Student: The target is a bacterial thioredoxin family protein: MKEVKLFMFDGCPHCRRAQELIDAILAEHPEYARVPLTVIDERLHPEVADQHDYYYVPTLFVGGEKLMEGAPSREAIEKVFARAVEA

The starting antibody Fv, numbered sequentially along each chain, is: VH: QVQLQESGPGLVKPSETLSLTCTVSGGSISYSRLSRTWIRQSPGKGLEWIGHILTGESPNYNPSLKSRLTISIDTSKTQFSLKLSSVTAADTAIYYCVRDNSRMIENIWGQGTMVTVSS VL: DIQMTQSPSSLSASVGDRVTITCQASQDIGFDLNWYQQKPGKAPKLLIYDATSLQTGVPSRFSGSGSGTDFTFTISSLQPEDIATYFCQHRSLESEAFGGGTKVEIK

This is the structural model for those sequences.
Amino acid sequence: MKEVKLFMFDGCPHCRRAQELIDAILAEHPEYARVPLTVIDERLHPEVADQHDYYYVPTLFVGGEKLMEGAPSREAIEKVFARAVEA
Amino acid sequence: QVQLQESGPGLVKPSETLSLTCTVSGGSISYSRLSRTWIRQSPGKGLEWIGHILTGESPNYNPSLKSRLTISIDTSKTQFSLKLSSVTAADTAIYYCVRDNSRMIENIWGQGTMVTVSS
Amino acid sequence: DIQMTQSPSSLSASVGDRVTITCQASQDIGFDLNWYQQKPGKAPKLLIYDATSLQTGVPSRFSGSGSGTDFTFTISSLQPEDIATYFCQHRSLESEAFGGGTKVEIK
Repeated sequence: MKEVKLFMFDGCPHCRRAQELIDAILAEHPEYARVPLTVIDERLHPEVADQHDYYYVPTLFVGGEKLMEGAPSREAIEKVFARAVEA
Repeated sequence: QVQLQESGPGLVKPSETLSLTCTVSGGSISYSRLSRTWIRQSPGKGLEWIGHILTGESPNYNPSLKSRLTISIDTSKTQFSLKLSSVTAADTAIYYCVRDNSRMIENIWGQGTMVTVSS
Repeated sequence: DIQMTQSPSSLSASVGDRVTITCQASQDIGFDLNWYQQKPGKAPKLLIYDATSLQTGVPSRFSGSGSGTDFTFTISSLQPEDIATYFCQHRSLESEAFGGGTKVEIK
């Protein structure tokens, strides 16, 4: 089981939508609740953000692999958690 | 004082390939999250996005140009290029290269280069 | 594909006037909108990013507002050096789009 990292910044509308989708998906899929989820504000922690290969927020990594960047979708986020559990 | 300069032939014959290089000089590549973009502007028209390469991504292209278009970055990362095949008079424009970062600390345009497609 | 509809296409105003330019996105783009100024024979210059943030070195008479689909660019007191064409731009991972531009002239 691999860690999921979410890069965002506070006040980002797409980021809020991504977090709402994550909350809904975790409520529907109790098997995903065990996945470690780390939320990183790129404006508060630019030194962490600059070590990852992405440009836009929100961005989701599973381990070191980027699986979603930019405007979120339910399908993309479901794949993130499925990937994290199957590892 | 990062500077961008477009270079390539100013005149291209119809059906041939337009090839441009953007050279980055005068600065550090200290920013890790970059966009490298090509944009064109026809005389008397607005700006048209051609394509870009974002850090961590393959190139993304304007759908209207995608079948004829390649954008690439050289191994030293001091240059990035545009190739547009099978050109017509509709491809006559001023071509700009642009570099910026996700925090908009820099947003730098080249001076632009006029490319004319004519016999 | 996201399309940007910018209006007006041109305007004429007196020095000191408040000038307002609008862009409408074909779908919700959050704050992902920039404003540029272009003077004849020059490359565009970024004035405002993320809808409301003023770029370093840009005079405070320039401002941006809005989110979602409706965006406004304002020059609070038009100056002679503000004669230019102004463009909005949306950017995303997959694509970018520019508005058609607004030519601003002095009466």

Tutor: Every structure and binding outcome here is a prediction from a modeled interface, not a measurement.

Student: The first trial combines VH S102D and VL L93N. S102 rests against the target's Y55, and L93 against its Y56 and E69. True or false: these substitutions would boost affinity.

Tutor: False; predicted affinity goes down, so the starting design remains the parent sequence. The variant has no reliable pose. Added charge and polarity may suit these aromatic neighbors poorly, but neither substitution is isolated.

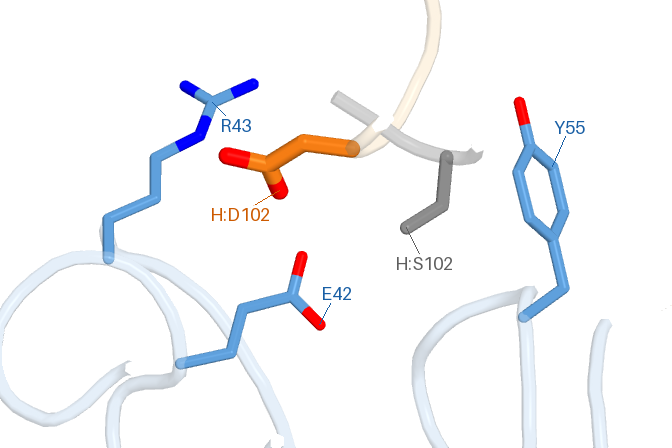
VH S102D near target E42, R43 and Y55, with the old side chain gray, the new one orange and target residues blue. Throughout, dashed lines are the polar contacts of just the one model drawn; only those that persist from model to model count as bonds in the text.

Student: VL R91, in CDR-L3, hydrogen-bonds to target Y55. If R91W were adopted, would it be worth keeping?

Tutor: No, predicted binding declines, and the placement becomes uncertain. A rigid indole probably cannot reproduce the reach and bonding geometry of arginine.

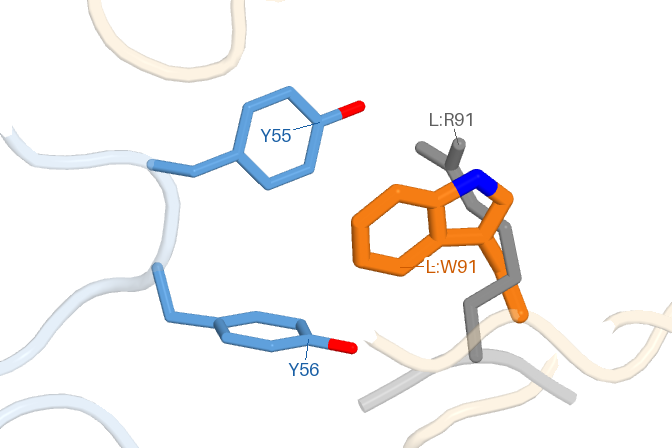
VL R91W with target Y55 and Y56.

Student: In CDR-H1, VH R33 forms salt bridges with target E42 and D50 and lies against Y54, while S35 touches Y55. Do R33T and S35T leave affinity intact?

Tutor: No, predicted affinity drops, and no dependable pose emerges. Threonine lacks arginine's length and charge, a plausible cause, though S35T may contribute.

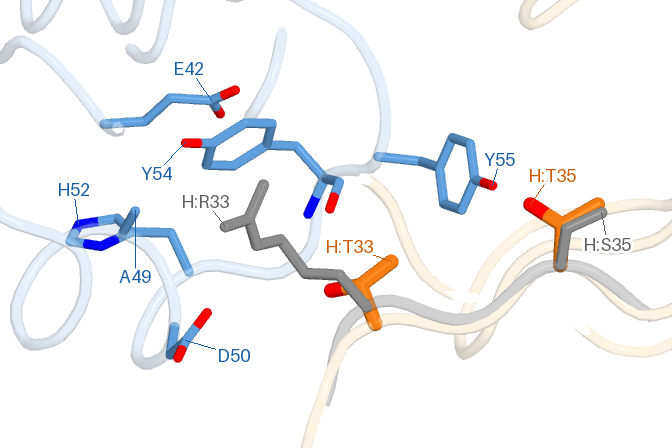
VH R33T and S35T, laid onto the earlier pose, with target E42, A49, D50, H52, Y54 and Y55.

Student: Next come VH R33K, VH S58I and VL L93V. R33 has those same salt bridges, S58 has no stable contact, and L93 meets target Y56 and E69. True or false: affinity would rise.

Tutor: True, predicted affinity goes up, making this the parent sequence. K33 trades the salt bridges for hydrogen bonds to the target backbone at A49, H52 and Y54, still lying against Y54. V93 keeps leucine's partners, and I58 stays uninvolved. Elsewhere, VH R103 gains a salt bridge with target E42, while VH E57 loses both its bridge to K66 and its unfavorable proximity to E69. Lysine's compact ammonium group may suit that cluster of carbonyls, but the substitutions share the credit.

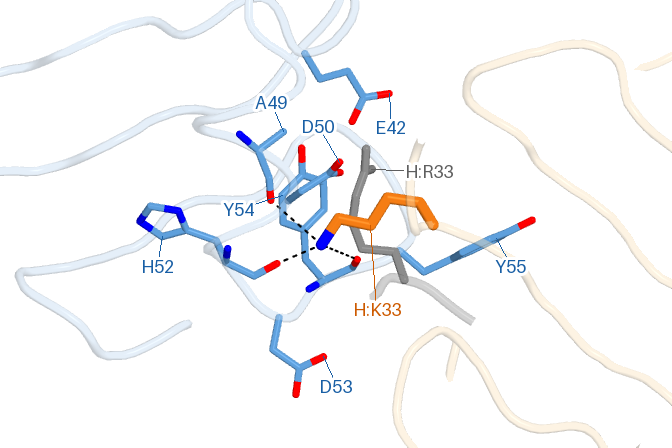
VH R33K with target E42, A49, D50, H52, D53, Y54 and Y55.

Student: VH L54 sits against target Y55 and Y56, VH G56 grazes D53, and VL D32 hydrogen-bonds to H14. Would L54F, G56K and D32Y be worth keeping?

Tutor: No, modeled binding declines, without a trustworthy pose. The new rings could crowd the interface or cost the H14 bond, but the cause is unresolved.

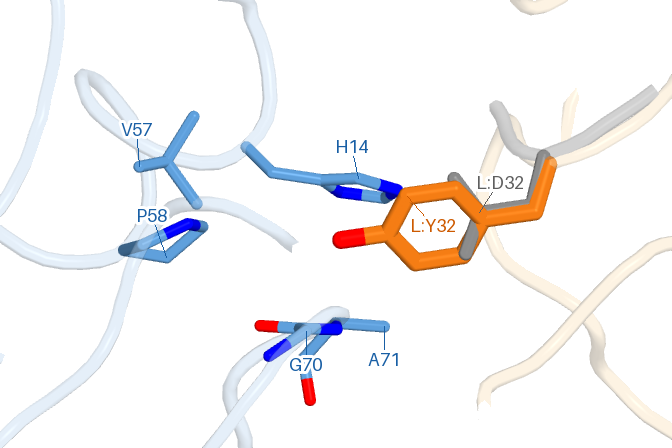
VL D32Y, laid onto the earlier pose, with target H14, V57, P58, G70 and A71.

Student: VL S92 only brushes target Y56. Does S92L leave affinity intact?

Tutor: Yes, predicted affinity is about the same, and the parent sequence stays. Leucine also just skims Y56, so its extra hydrophobic surface apparently finds little to cover.

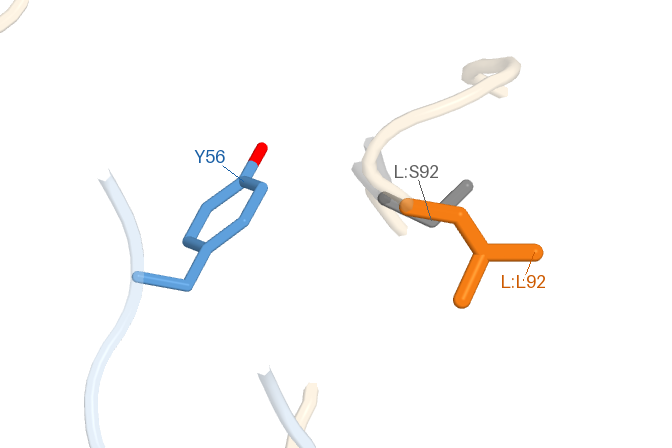
VL S92L with target Y56.

Student: Now VH S35Q, T55I and R103Y. S35 touches target Y55, T55 bonds to the Y54 backbone, and R103 pairs with E42 and D50. True or false: these would boost affinity.

Tutor: False; predicted affinity falls sharply, and the pose is unreliable. Removing a hydroxyl and a positive charge probably sacrifices those polar contacts, while glutamine may crowd Y55.

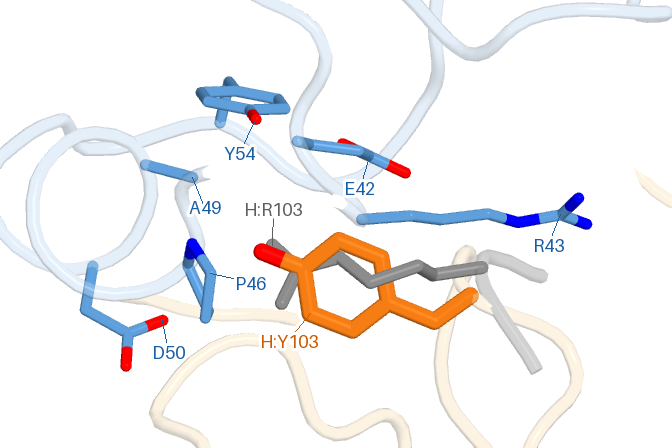
VH R103Y with target E42, R43, P46, A49, D50 and Y54.

Student: VH G56 grazes target D53, VH E57 now lacks a steady partner, and VL S92 brushes Y56. Would G56K, E57T and S92N be worth adopting?

Tutor: Yes, predicted binding improves, and this becomes the parent sequence. K56 settles against D53, T57 has no consistent contact, and N92 still only brushes Y56. A more positive CDR-H2 plausibly suits the acidic D53. G56K also appeared in the fifth trial, so that loss may have come from its companions.

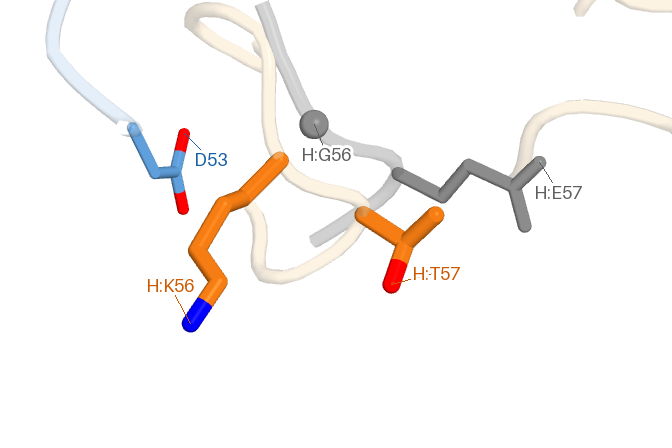
VH G56K and E57T with target D53.

Student: VH D100, in CDR-H3, makes only glancing contact with target Y55. Does D100S leave affinity intact?

Tutor: No, predicted affinity drops steeply, with no convincing pose. So faint a contact doesn't explain that; aspartate may help shape the loop.

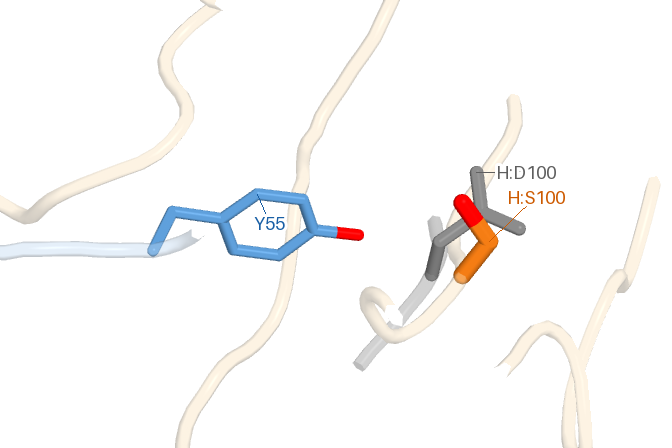
VH D100S with target Y55.

Student: VH S32 hydrogen-bonds to target D50, VH R103 now just skims E42 and R43, and VL N92 brushes Y56. True or false: S32N, R103S and N92R would raise affinity.

Tutor: False; predicted affinity goes down a long way, and the binder's position is uncertain. Losing positive charge near acidic residues may matter, but the three effects cannot be separated.

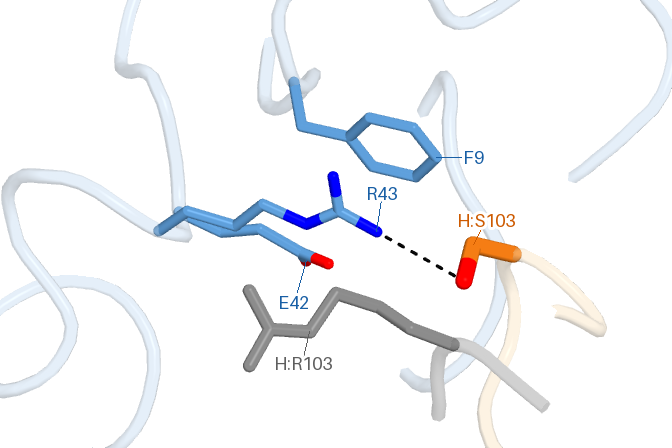
VH R103S with target F9, E42 and R43.

Student: VH T55 bonds to target D53 and touches Y55, while D100 and R103 have the light contacts just described. Would T55S, D100A and R103S be worth keeping?

Tutor: No, predicted binding declines. S55 retains the D53 bond, A100 bonds to target Y55 through its backbone, and S103 grazes F9. VH S35 also gains a bond to Y55. The contacts don't explain the loss, though it is milder than with D100S alone, so removing that aspartate is not always equally costly.

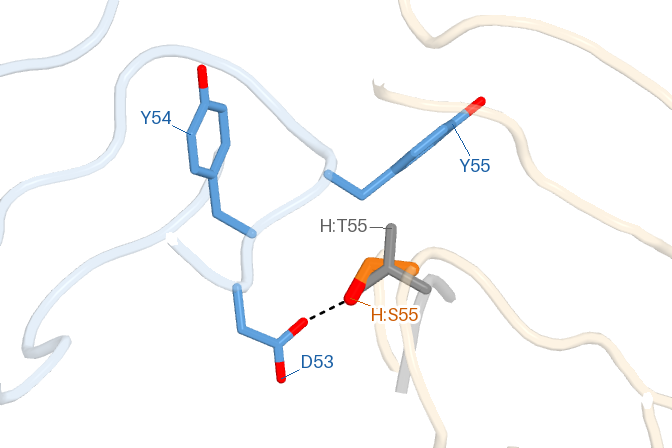
VH T55S with target D53, Y54 and Y55.

Student: VH S32 and T55 hydrogen-bond to target D50 and D53, respectively. Do S32G and T55S leave affinity intact?

Tutor: Predicted affinity actually increases, giving a new parent sequence. G32 hardly reaches D50, S55 now bonds to the target's Y54 backbone, and VH K33 adds contact with Y55. Smaller side chains may let the loops settle better, and the S32 bond appears dispensable.

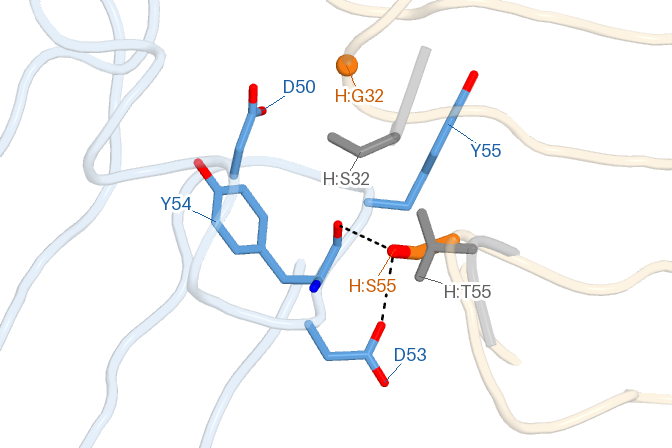
VH T55S and S32G with target D50, D53, Y54 and Y55.

Student: VH T57 grazes target D53, VH S102 hydrogen-bonds and packs with Y55, and VL F31 covers P13 and H14. True or false: T57M, S102K and F31L would boost affinity.

Tutor: False; modeled affinity goes down. M57 finds no lasting partner. K102 reaches target Y56 and keeps its backbone bond to Y55, but loses the bond serine made to that residue's backbone. L31 touches only P13. The lost hydroxyl and ring are both plausible causes.

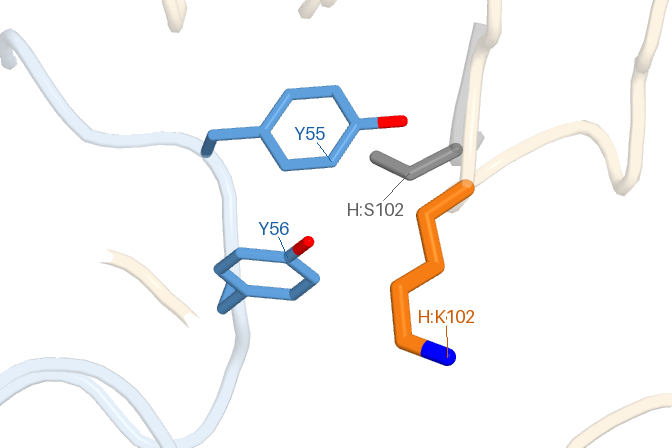
VH S102K with target Y55 and Y56.

Student: VL D32, in CDR-L1, nestles against target H14 and hydrogen-bonds to it. Would D32E be worth keeping?

Tutor: No, predicted binding declines. Glutamate still touches H14, but bonds to the target's A71 backbone instead. With charge unchanged, the extra methylene likely carries the carboxylate past its better partner.

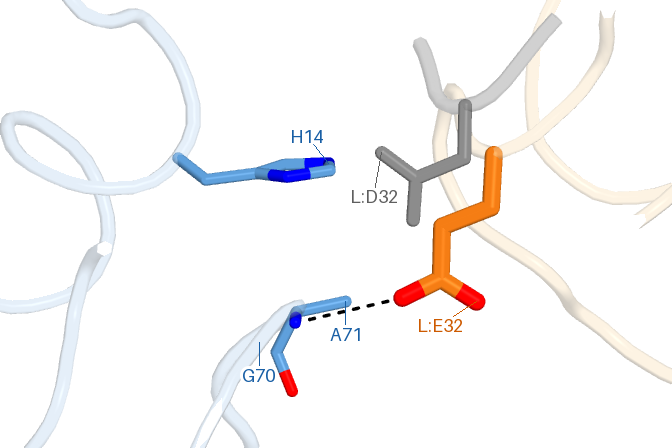
VL D32E with target H14, G70 and A71.

Student: VH G32 scarcely contacts target D50. Does G32V leave affinity intact?

Tutor: It actually raises predicted affinity, and this becomes the parent sequence. Valine packs against D50, and neighboring VH Y31 now touches and hydrogen-bonds to it too. VH S55 gains packing with target Y54, though K33 loses Y55. Valine probably fills space and steadies the loop, positioning Y31.

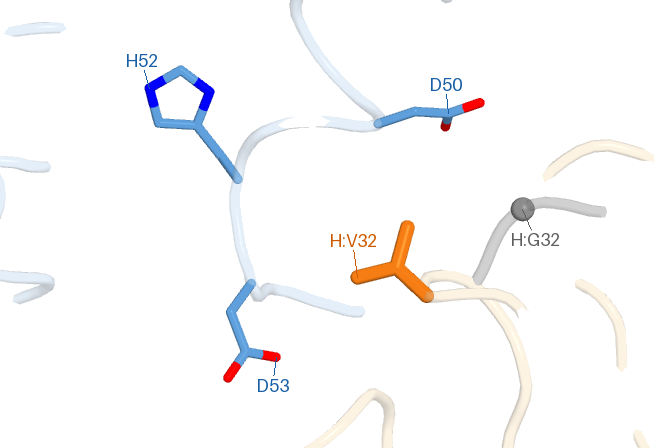
VH G32V, with the old binder laid onto the new pose, beside target D50, H52 and D53.

Student: VH L34 grazes target Y55, VH I105 has no regular contact, and VL F31 rests on P13. True or false: L34I, I105D and F31I would boost affinity.

Tutor: False; predicted affinity falls greatly. I34 and D105 engage no more than before, while I31 leaves P13 and only skims H14. Although VH K33 and N101 gain contacts, VH R103 loses target P46 and its D50 salt bridge. Those losses around the target's helices may explain the drop.

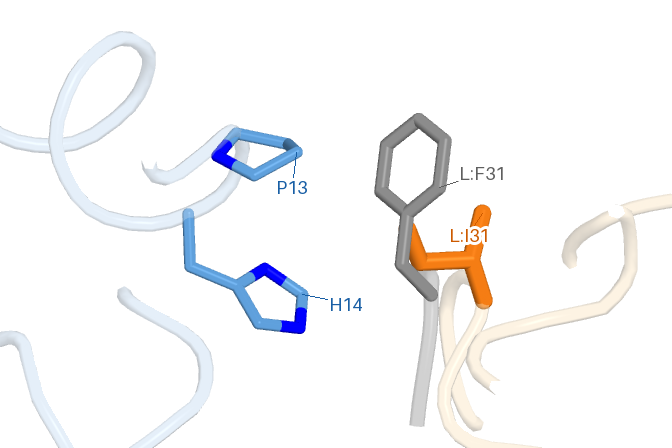
VL F31I with target P13 and H14.

Student: From the same parent sequence, would VH L34M, VH R103N and VL F31I be worth adopting? L34 grazes target Y55, R103 touches P46 and pairs with D50, and F31 rests on P13.

Tutor: No, predicted binding declines severely. The pose shifts: N103 lies against target F9, I31 moves to H14, and M34 still grazes Y55. VH V32 and K33 gain packing, but Y31 loses D50. Giving up D50 and P13 again seems costly, though no substitution is isolated.

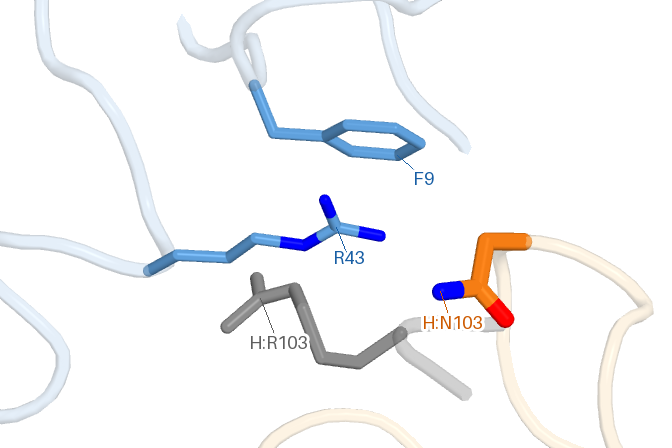
VH R103N, with the old binder laid onto the new pose, beside target F9 and R43.

Student: VH D100, VL I29 and VL N92 lightly touch target Y55, H14 and Y56, respectively. Do D100E, I29P and N92I leave affinity intact?

Tutor: No, predicted affinity drops heavily. E100 and I92 remain marginal, and P29 loses its contact. VH Y31 also lets go of target D50, and VH S55 loses its packing with Y54. Such indirect losses suggest altered loop shapes, perhaps from proline or the longer acid.

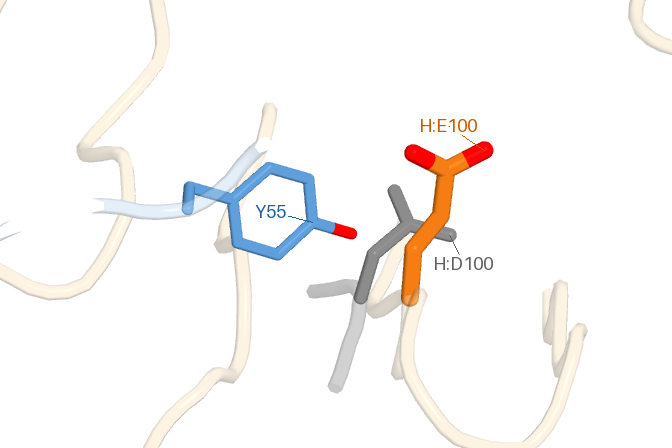
VH D100E with target Y55.

Student: Which design is best overall?

Tutor: The one from the G32V trial, predicted to bind far better than the start, with a moderately confident interface. It carries VH S32V, R33K, T55S, G56K, E57T and S58I, plus VL S92N and L93V: VH: QVQLQESGPGLVKPSETLSLTCTVSGGSISYVKLSRTWIRQSPGKGLEWIGHILSKTIPNYNPSLKSRLTISIDTSKTQFSLKLSSVTAADTAIYYCVRDNSRMIENIWGQGTMVTVSS VL: DIQMTQSPSSLSASVGDRVTITCQASQDIGFDLNWYQQKPGKAPKLLIYDATSLQTGVPSRFSGSGSGTDFTFTISSLQPEDIATYFCQHRNVESEAFGGGTKVEIK

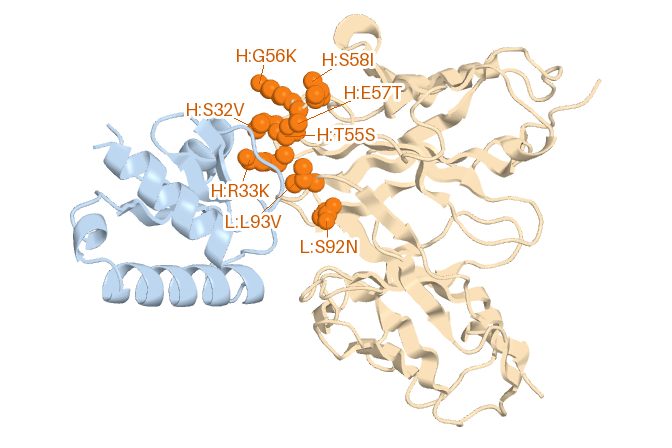
The final complex, with the target pale blue, the binder pale orange and side chains differing from the start as orange spheres.

Student: What does this target want from a binder?

Tutor: The predictions favor gripping its stretch from A49 to Y56. VH K33 bonds to backbone there, while VH Y31, a compact hydrophobic V32 and a positive R103 surround target D50. A small hydroxyl at VH 55 and lysine at VH 56 accompany good contact with D53. Modest side chains at VH S35, L54 and S102 and VL V93 fit against target Y55 and Y56. At target P13 and H14, the predictions favor aromatic VL F31 and the short acid VL D32.

They argue against VL R91W, VL D32E and VH D100S, each unfavorable alone. Replacing VH R103 or VL F31, or putting a charge at VH 102, also looks unwise, although that evidence comes only from combined substitutions.